# Nanobody mutations against a Burkholderia CS1 type fimbrial subunit

The starting design is a 112-residue nanobody modelled against the CS1 type fimbrial major subunit of the Burkholderia cepacia complex.

Target: MTTKRIMLAIGAVTMTMAGLAHADTTSQTINIRADVPSGSSYIQPLDGWNAHTNVKFNYDVFSKKLQAPQPIALQMQNDQGGGKGGVINASLAEPAVLSDGTSGDDIPVAVTISSKSVPTAVTLTTTPQPIYNDAAGAVNNGSLAMSADASKTPNLGTHYEGTVDLVFDFQPATSS

Starting design: EVQLVESGGGLVQAGGSLRLSCVASGIITDDDALAWYRQPPGNERDWVATILGGSTYYADSVKGRFTVSRDNAKNTLYLQMNSLEPEDTATYYCWDFDRGIWGQGTLVTVSS

Numbering is sequential along each chain, with no antibody scheme. The nanobody's CDR3 residue F97 lies across target S114, S115, K116, P119 and G142, while D98 forms a salt bridge with K116. CDR1 also meets K116, and CDR2 covers the target loop at P119 and T120. In the framework, Y37 hydrogen-bonds to target strand residues S114 and S143, and R45 and W102 rest against target P71.

All structures and binding outcomes here are computed, with no experiment behind them. Each trial mutates the parent, the best design so far.

## Trial 1: D31K, G100A

Of the starting design and the D31K/G100A variant, the better predicted binder is the variant. In CDR3, G100 only grazes target N141, whereas alanine's methyl group packs against it. CDR1 position 31 keeps its backbone hydrogen bond to target K116 despite the charge reversal. The added packing may explain the gain, though neither mutation is tested alone. Both carry forward.

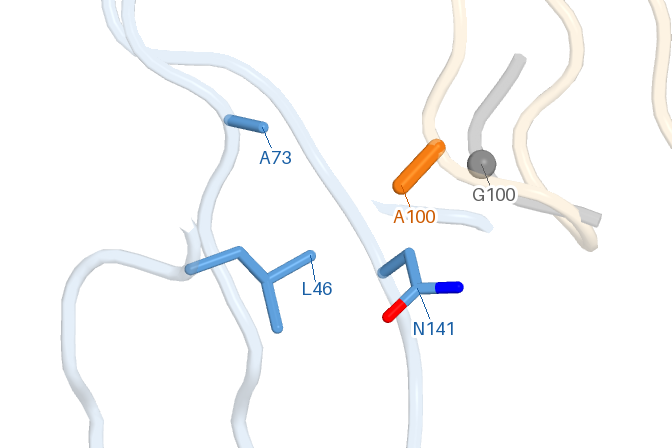
G100A near target L46, A73 and N141, with the old side chain gray, the new one orange and target residues blue. Each close-up shows one of several predicted models, with close polar atoms joined by dashes; the discussion ignores those that don't recur across predictions.

## Trial 2: Y57L, W95N, F97T, A100Y

With Y57L, W95N, F97T and A100Y, predicted affinity drops sharply. The variant has no reliable placement on the target. It gives up aromatic rings that covered target P119 and T120 (Y57), G142 (W95) and the patch around K116 (F97), and adds one beside N141. Lost packing, crowding or both could be responsible.

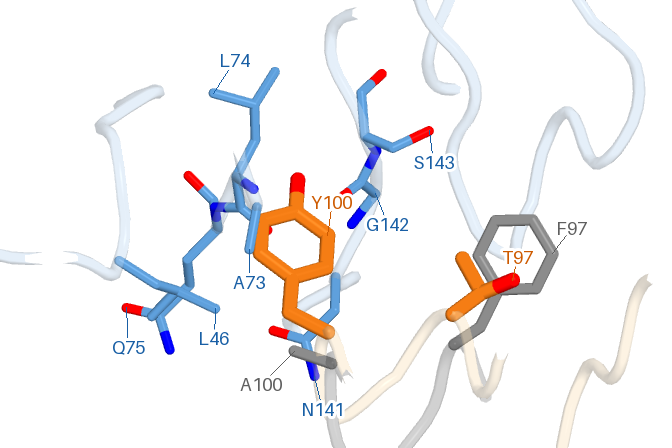
F97T and A100Y overlaid on the parent's pose, near target L46, N141, G142 and S143.

## Trial 3: D98T, A100T

Next to the parent, the D98T/A100T variant is predicted to bind far worse. The model cannot place it confidently. Neutral threonine cannot reproduce D98's salt bridge with target K116, and at position 100 its branched side chain may crowd target N141.

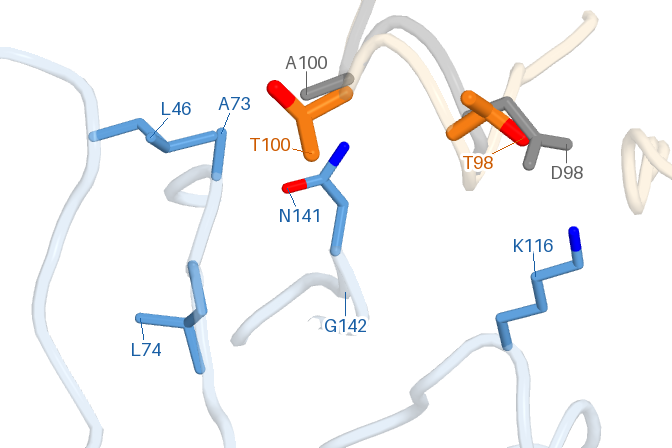
D98T and A100T overlaid on the parent's pose, near target K116, N141 and G142.

## Trial 4: K31D, A100F

Between the parent and the K31D/A100F variant, the prediction strongly favors the parent. No dependable binding arrangement emerges. The starting design already accommodates D31, so suspicion falls on the phenyl ring replacing a methyl against target N141.

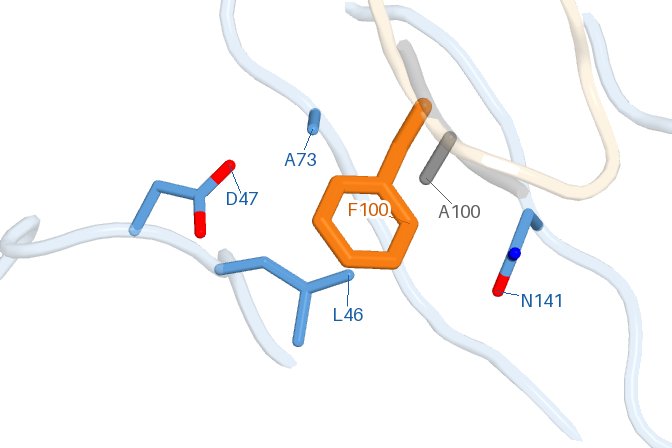
A100F near target L46, D47, A73 and N141.

## Trial 5: T50Y, W95Y, F97Q, A100V

T50Y, W95Y, F97Q and A100V together send predicted affinity steeply down. The variant's position on the target is uncertain. Tyrosine adds bulk where CDR2's T50 hydrogen-bonds to the target P119 backbone, and a smaller ring replaces W95 over target G142. Polar glutamine replaces F97's broad packing face, and valine enlarges position 100. Their effects cannot be separated.

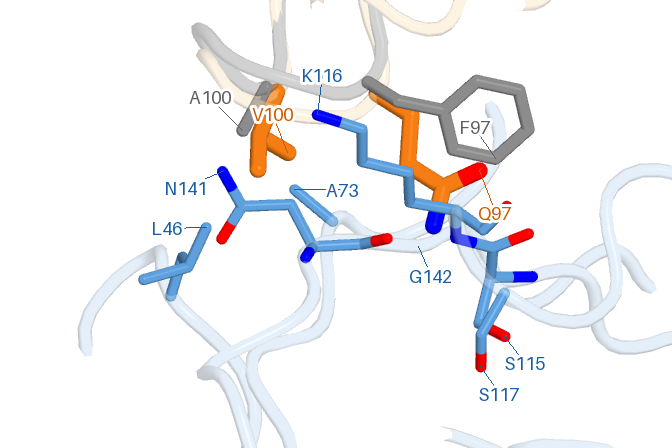
F97Q and A100V overlaid on the parent's pose, near target S115, K116, N141 and G142.

## Trial 6: D32N, A100G

Compared with the parent, the D32N/A100G variant is expected to bind worse. CDR1 position 32 makes no lasting target contact in either form. Glycine gives up alanine's packing on target N141 and only brushes it and L46. This supports a role for the methyl group, although D32N could act indirectly.

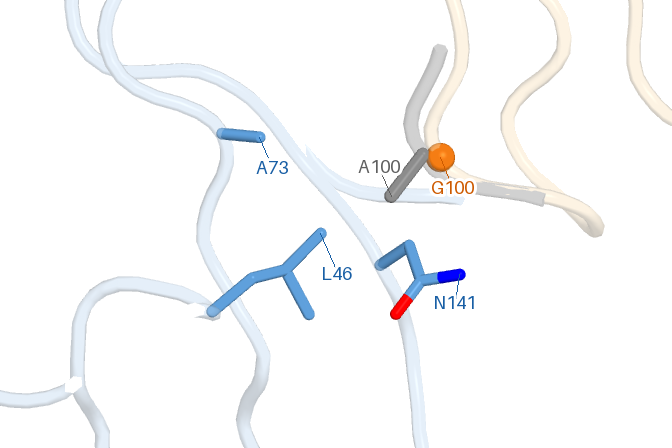
A100G near target L46, A73 and N141.

## Trial 7: K31D, L52F

Of the parent and the K31D/L52F variant, the stronger modelled binder is the variant. Position 31 keeps its backbone bond to target K116, and CDR2 position 52 still packs on that lysine. An aromatic face and a nearby negative charge could both suit its long, positively charged side chain. Framework G42 also gains a backbone hydrogen bond to target Q67, and E44 packs on target A68 and bonds to its backbone. Both mutations join the parent.

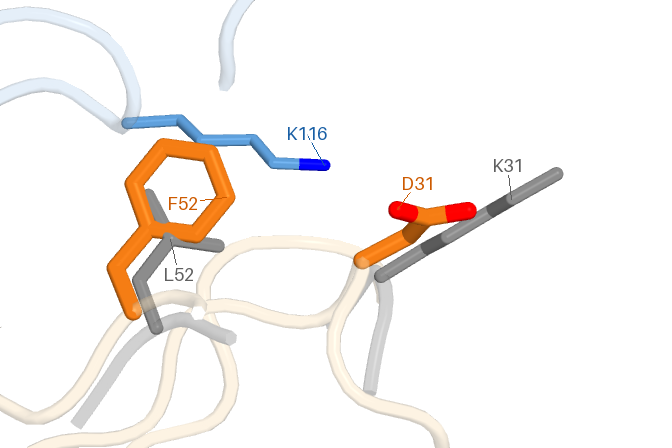
K31D and L52F beside target K116.

## Trial 8: D31W, A33D, W95F, A100T

For D31W, A33D, W95F and A100T, computed affinity falls a long way. The model finds no convincing docking. The CDR1 mutations put a large ring and a charge at two positions touching target K116. In CDR3, the ring over target G142 shrinks while the side chain against N141 grows. No single cause stands out.

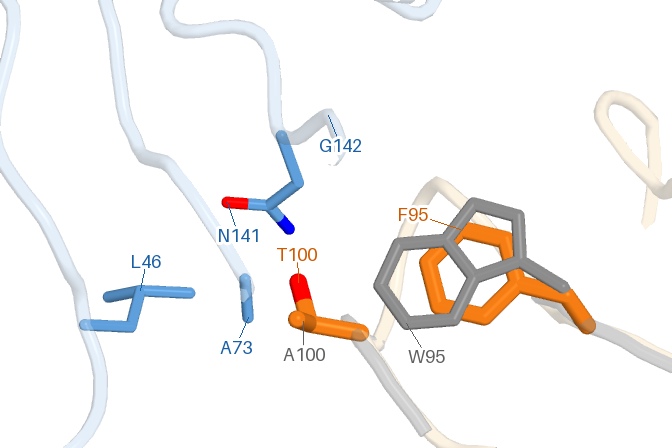
W95F and A100T overlaid on the parent's pose, near target L46, A73, N141 and G142.

## Trial 9: A33Y, Y57V

Next to the parent, the A33Y/Y57V variant is predicted to bind much worse. Y33 still packs on target K116, but V57 loses tyrosine's hold on target P119 and T120, perhaps for lack of reach. The nanobody shifts. Its Y37 and W47 gain contacts with P119, while D31, G42 and E44 lose hydrogen bonds to target K116, Q67 and A68, respectively.

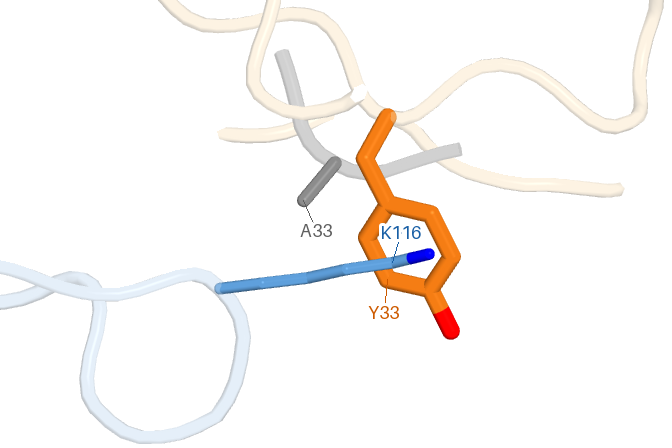
A33Y beside target K116.

## Trial 10: T29S, T50A, S55K, Y57W

Between the parent and the T29S/T50A/S55K/Y57W variant, the variant has the better predicted binding. W57 keeps the packing on target P119 and T120 with a broader ring, a good general match for proline. A50 still packs on P119 but loses threonine's hydrogen bond to its backbone. Framework W47 now bonds to that backbone and packs on the proline, possibly using the freed space. Positions 29 and 55 have no steady contact before or after. Credit cannot be divided, and all four carry forward.

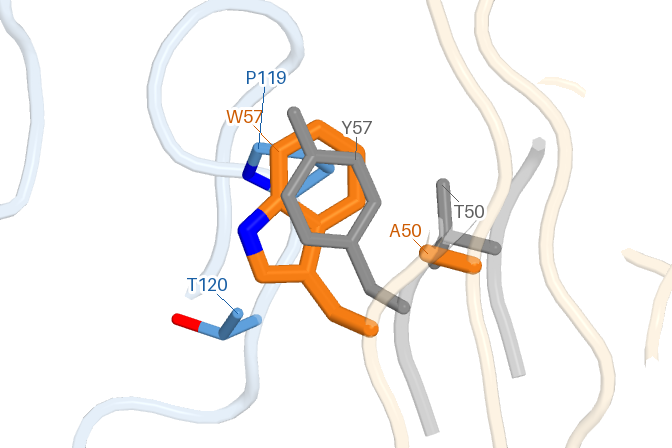
T50A and Y57W against target P119 and T120.

## Trial 11: W57I, R99L

With W57I and R99L, predicted affinity is much lower. I57 hardly reaches target P119 and no longer packs on T120, while CDR3 position 99 only skims target N141 in either form. The nanobody moves, gaining some framework contacts but losing hydrogen bonds from D31, Y37 and G42 to target K116, S143 and S63, respectively. The missing ring is the likelier cause.

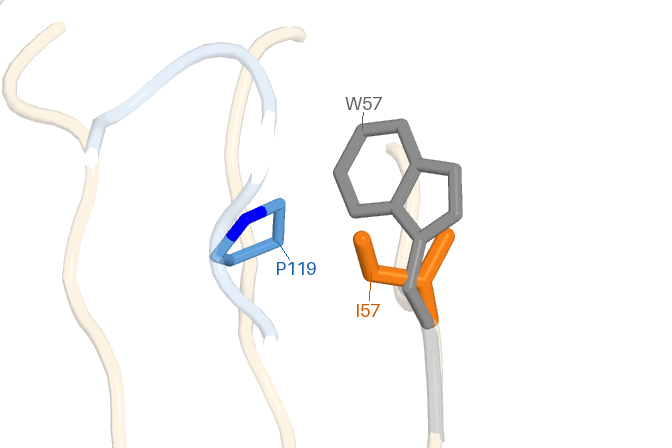
W57I near target P119, with the parent overlaid on the variant's pose.

## Trial 12: F52Y, F97G

Relative to the parent, the F52Y/F97G variant is expected to bind far worse. It has no trustworthy modelled position. F52Y adds only a hydroxyl to a ring on target K116. F97G removes the whole side chain spanning the target's central patch, which probably matters more.

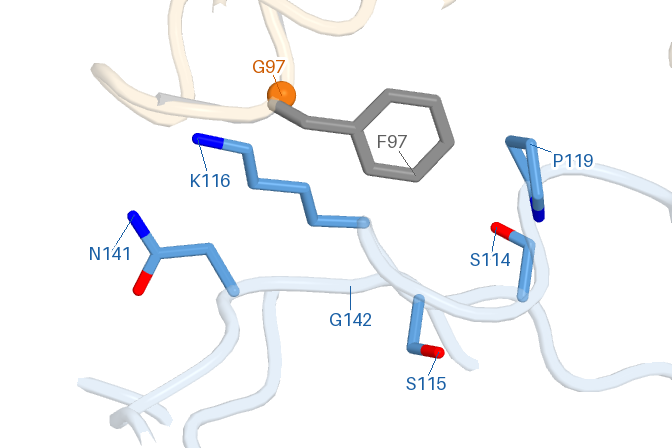
F97G overlaid on the parent's pose, near target S114, S115, K116, P119, N141 and G142.

## Trial 13: F52W, F97I

Of the parent and the F52W/F97I variant, the parent is by far the better predicted binder. Both new residues pack on target K116, but I97 loses phenylalanine's other contacts, including the backbone bond to target N141. A50 and A100 also come away from target P119 and N141, respectively. Hydrophobicity alone seems insufficient at 97, though W52 may contribute to the loss.

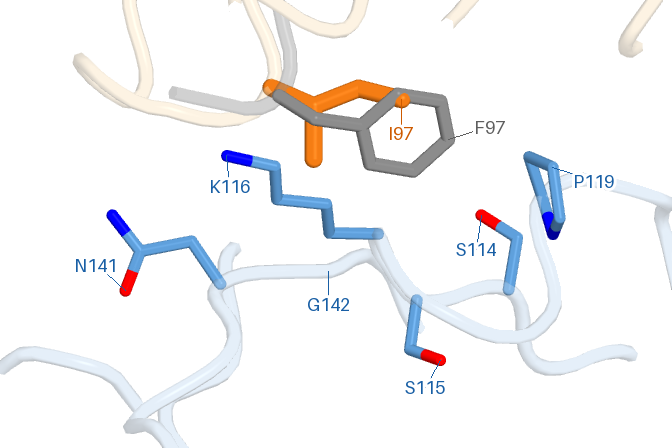
F97I near target S114, S115, K116, P119, N141 and G142.

## Trial 14: F52L, A100I

F52L and A100I bring a large fall in computed affinity. L52 still packs on target K116, and I100 packs on target L46 as well as N141, so the contacts do not explain the result. Losing the ring at 52 or overfilling the space at 100 are both plausible.

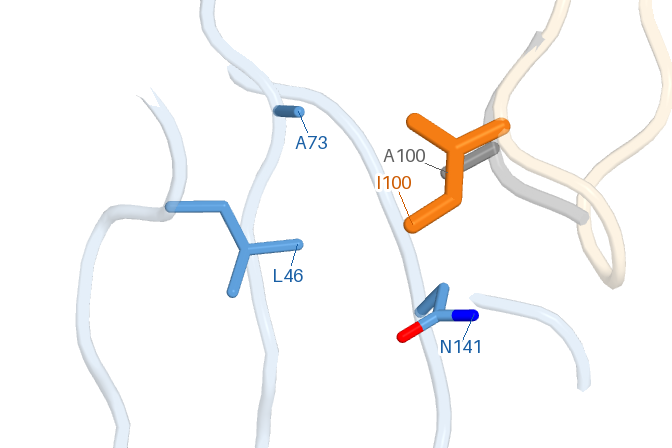
A100I near target L46, A73 and N141.

## Trial 15: A50V, D98Y

Next to the parent, the A50V/D98Y variant is predicted to bind much worse. Its placement is unresolved. Tyrosine removes the charge that pairs with target K116. Valine adds bulk against target P119, but similarly sized threonine fits there in earlier parents, making D98Y the stronger suspect.

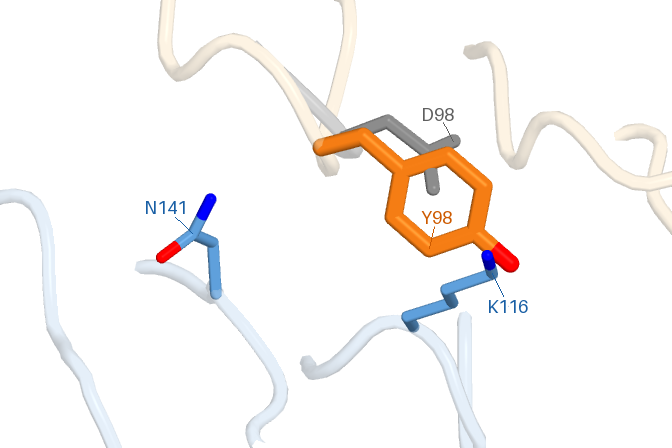
D98Y overlaid on the parent's pose, near target K116 and N141.

## The final design

The best design comes from trial 10 and differs from the start by T29S, T50A, L52F, S55K, Y57W and G100A. It has a confidently modelled interface and far better predicted binding than the starting design.

Final design: EVQLVESGGGLVQAGGSLRLSCVASGIISDDDALAWYRQPPGNERDWVAAIFGGKTWYADSVKGRFTVSRDNAKNTLYLQMNSLEPEDTATYYCWDFDRAIWGQGTLVTVSS

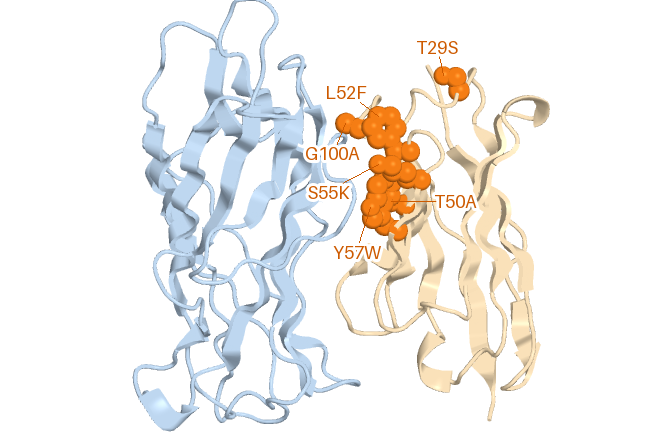
The final complex, with the target pale blue, the nanobody pale orange and side chains that differ from the start as orange spheres.

## What this target wants

The predictions favor surrounding target K116 with nanobody F97, an acidic D98, a small A33 and F52. F97 also spans the neighboring target strands, and every variant replacing it or D98 fares far worse.

At the target's P119–T120 loop, they favor an aromatic residue at nanobody position 57 and a small one at 50, with W47 alongside. Against target N141, alanine at 100 appears to be the right size. The framework carries the rest, with Y37 bonding to target S114 and S143, residues 42–44 meeting target S63, Q67 and A68, and R45 and W102 packing on target P71.

The predictions argue against aliphatic residues at 57, anything larger than alanine at 100, and losing the ring at 97 or the charge at 98. Every trial combines mutations, so these preferences are inferred from recurring patterns.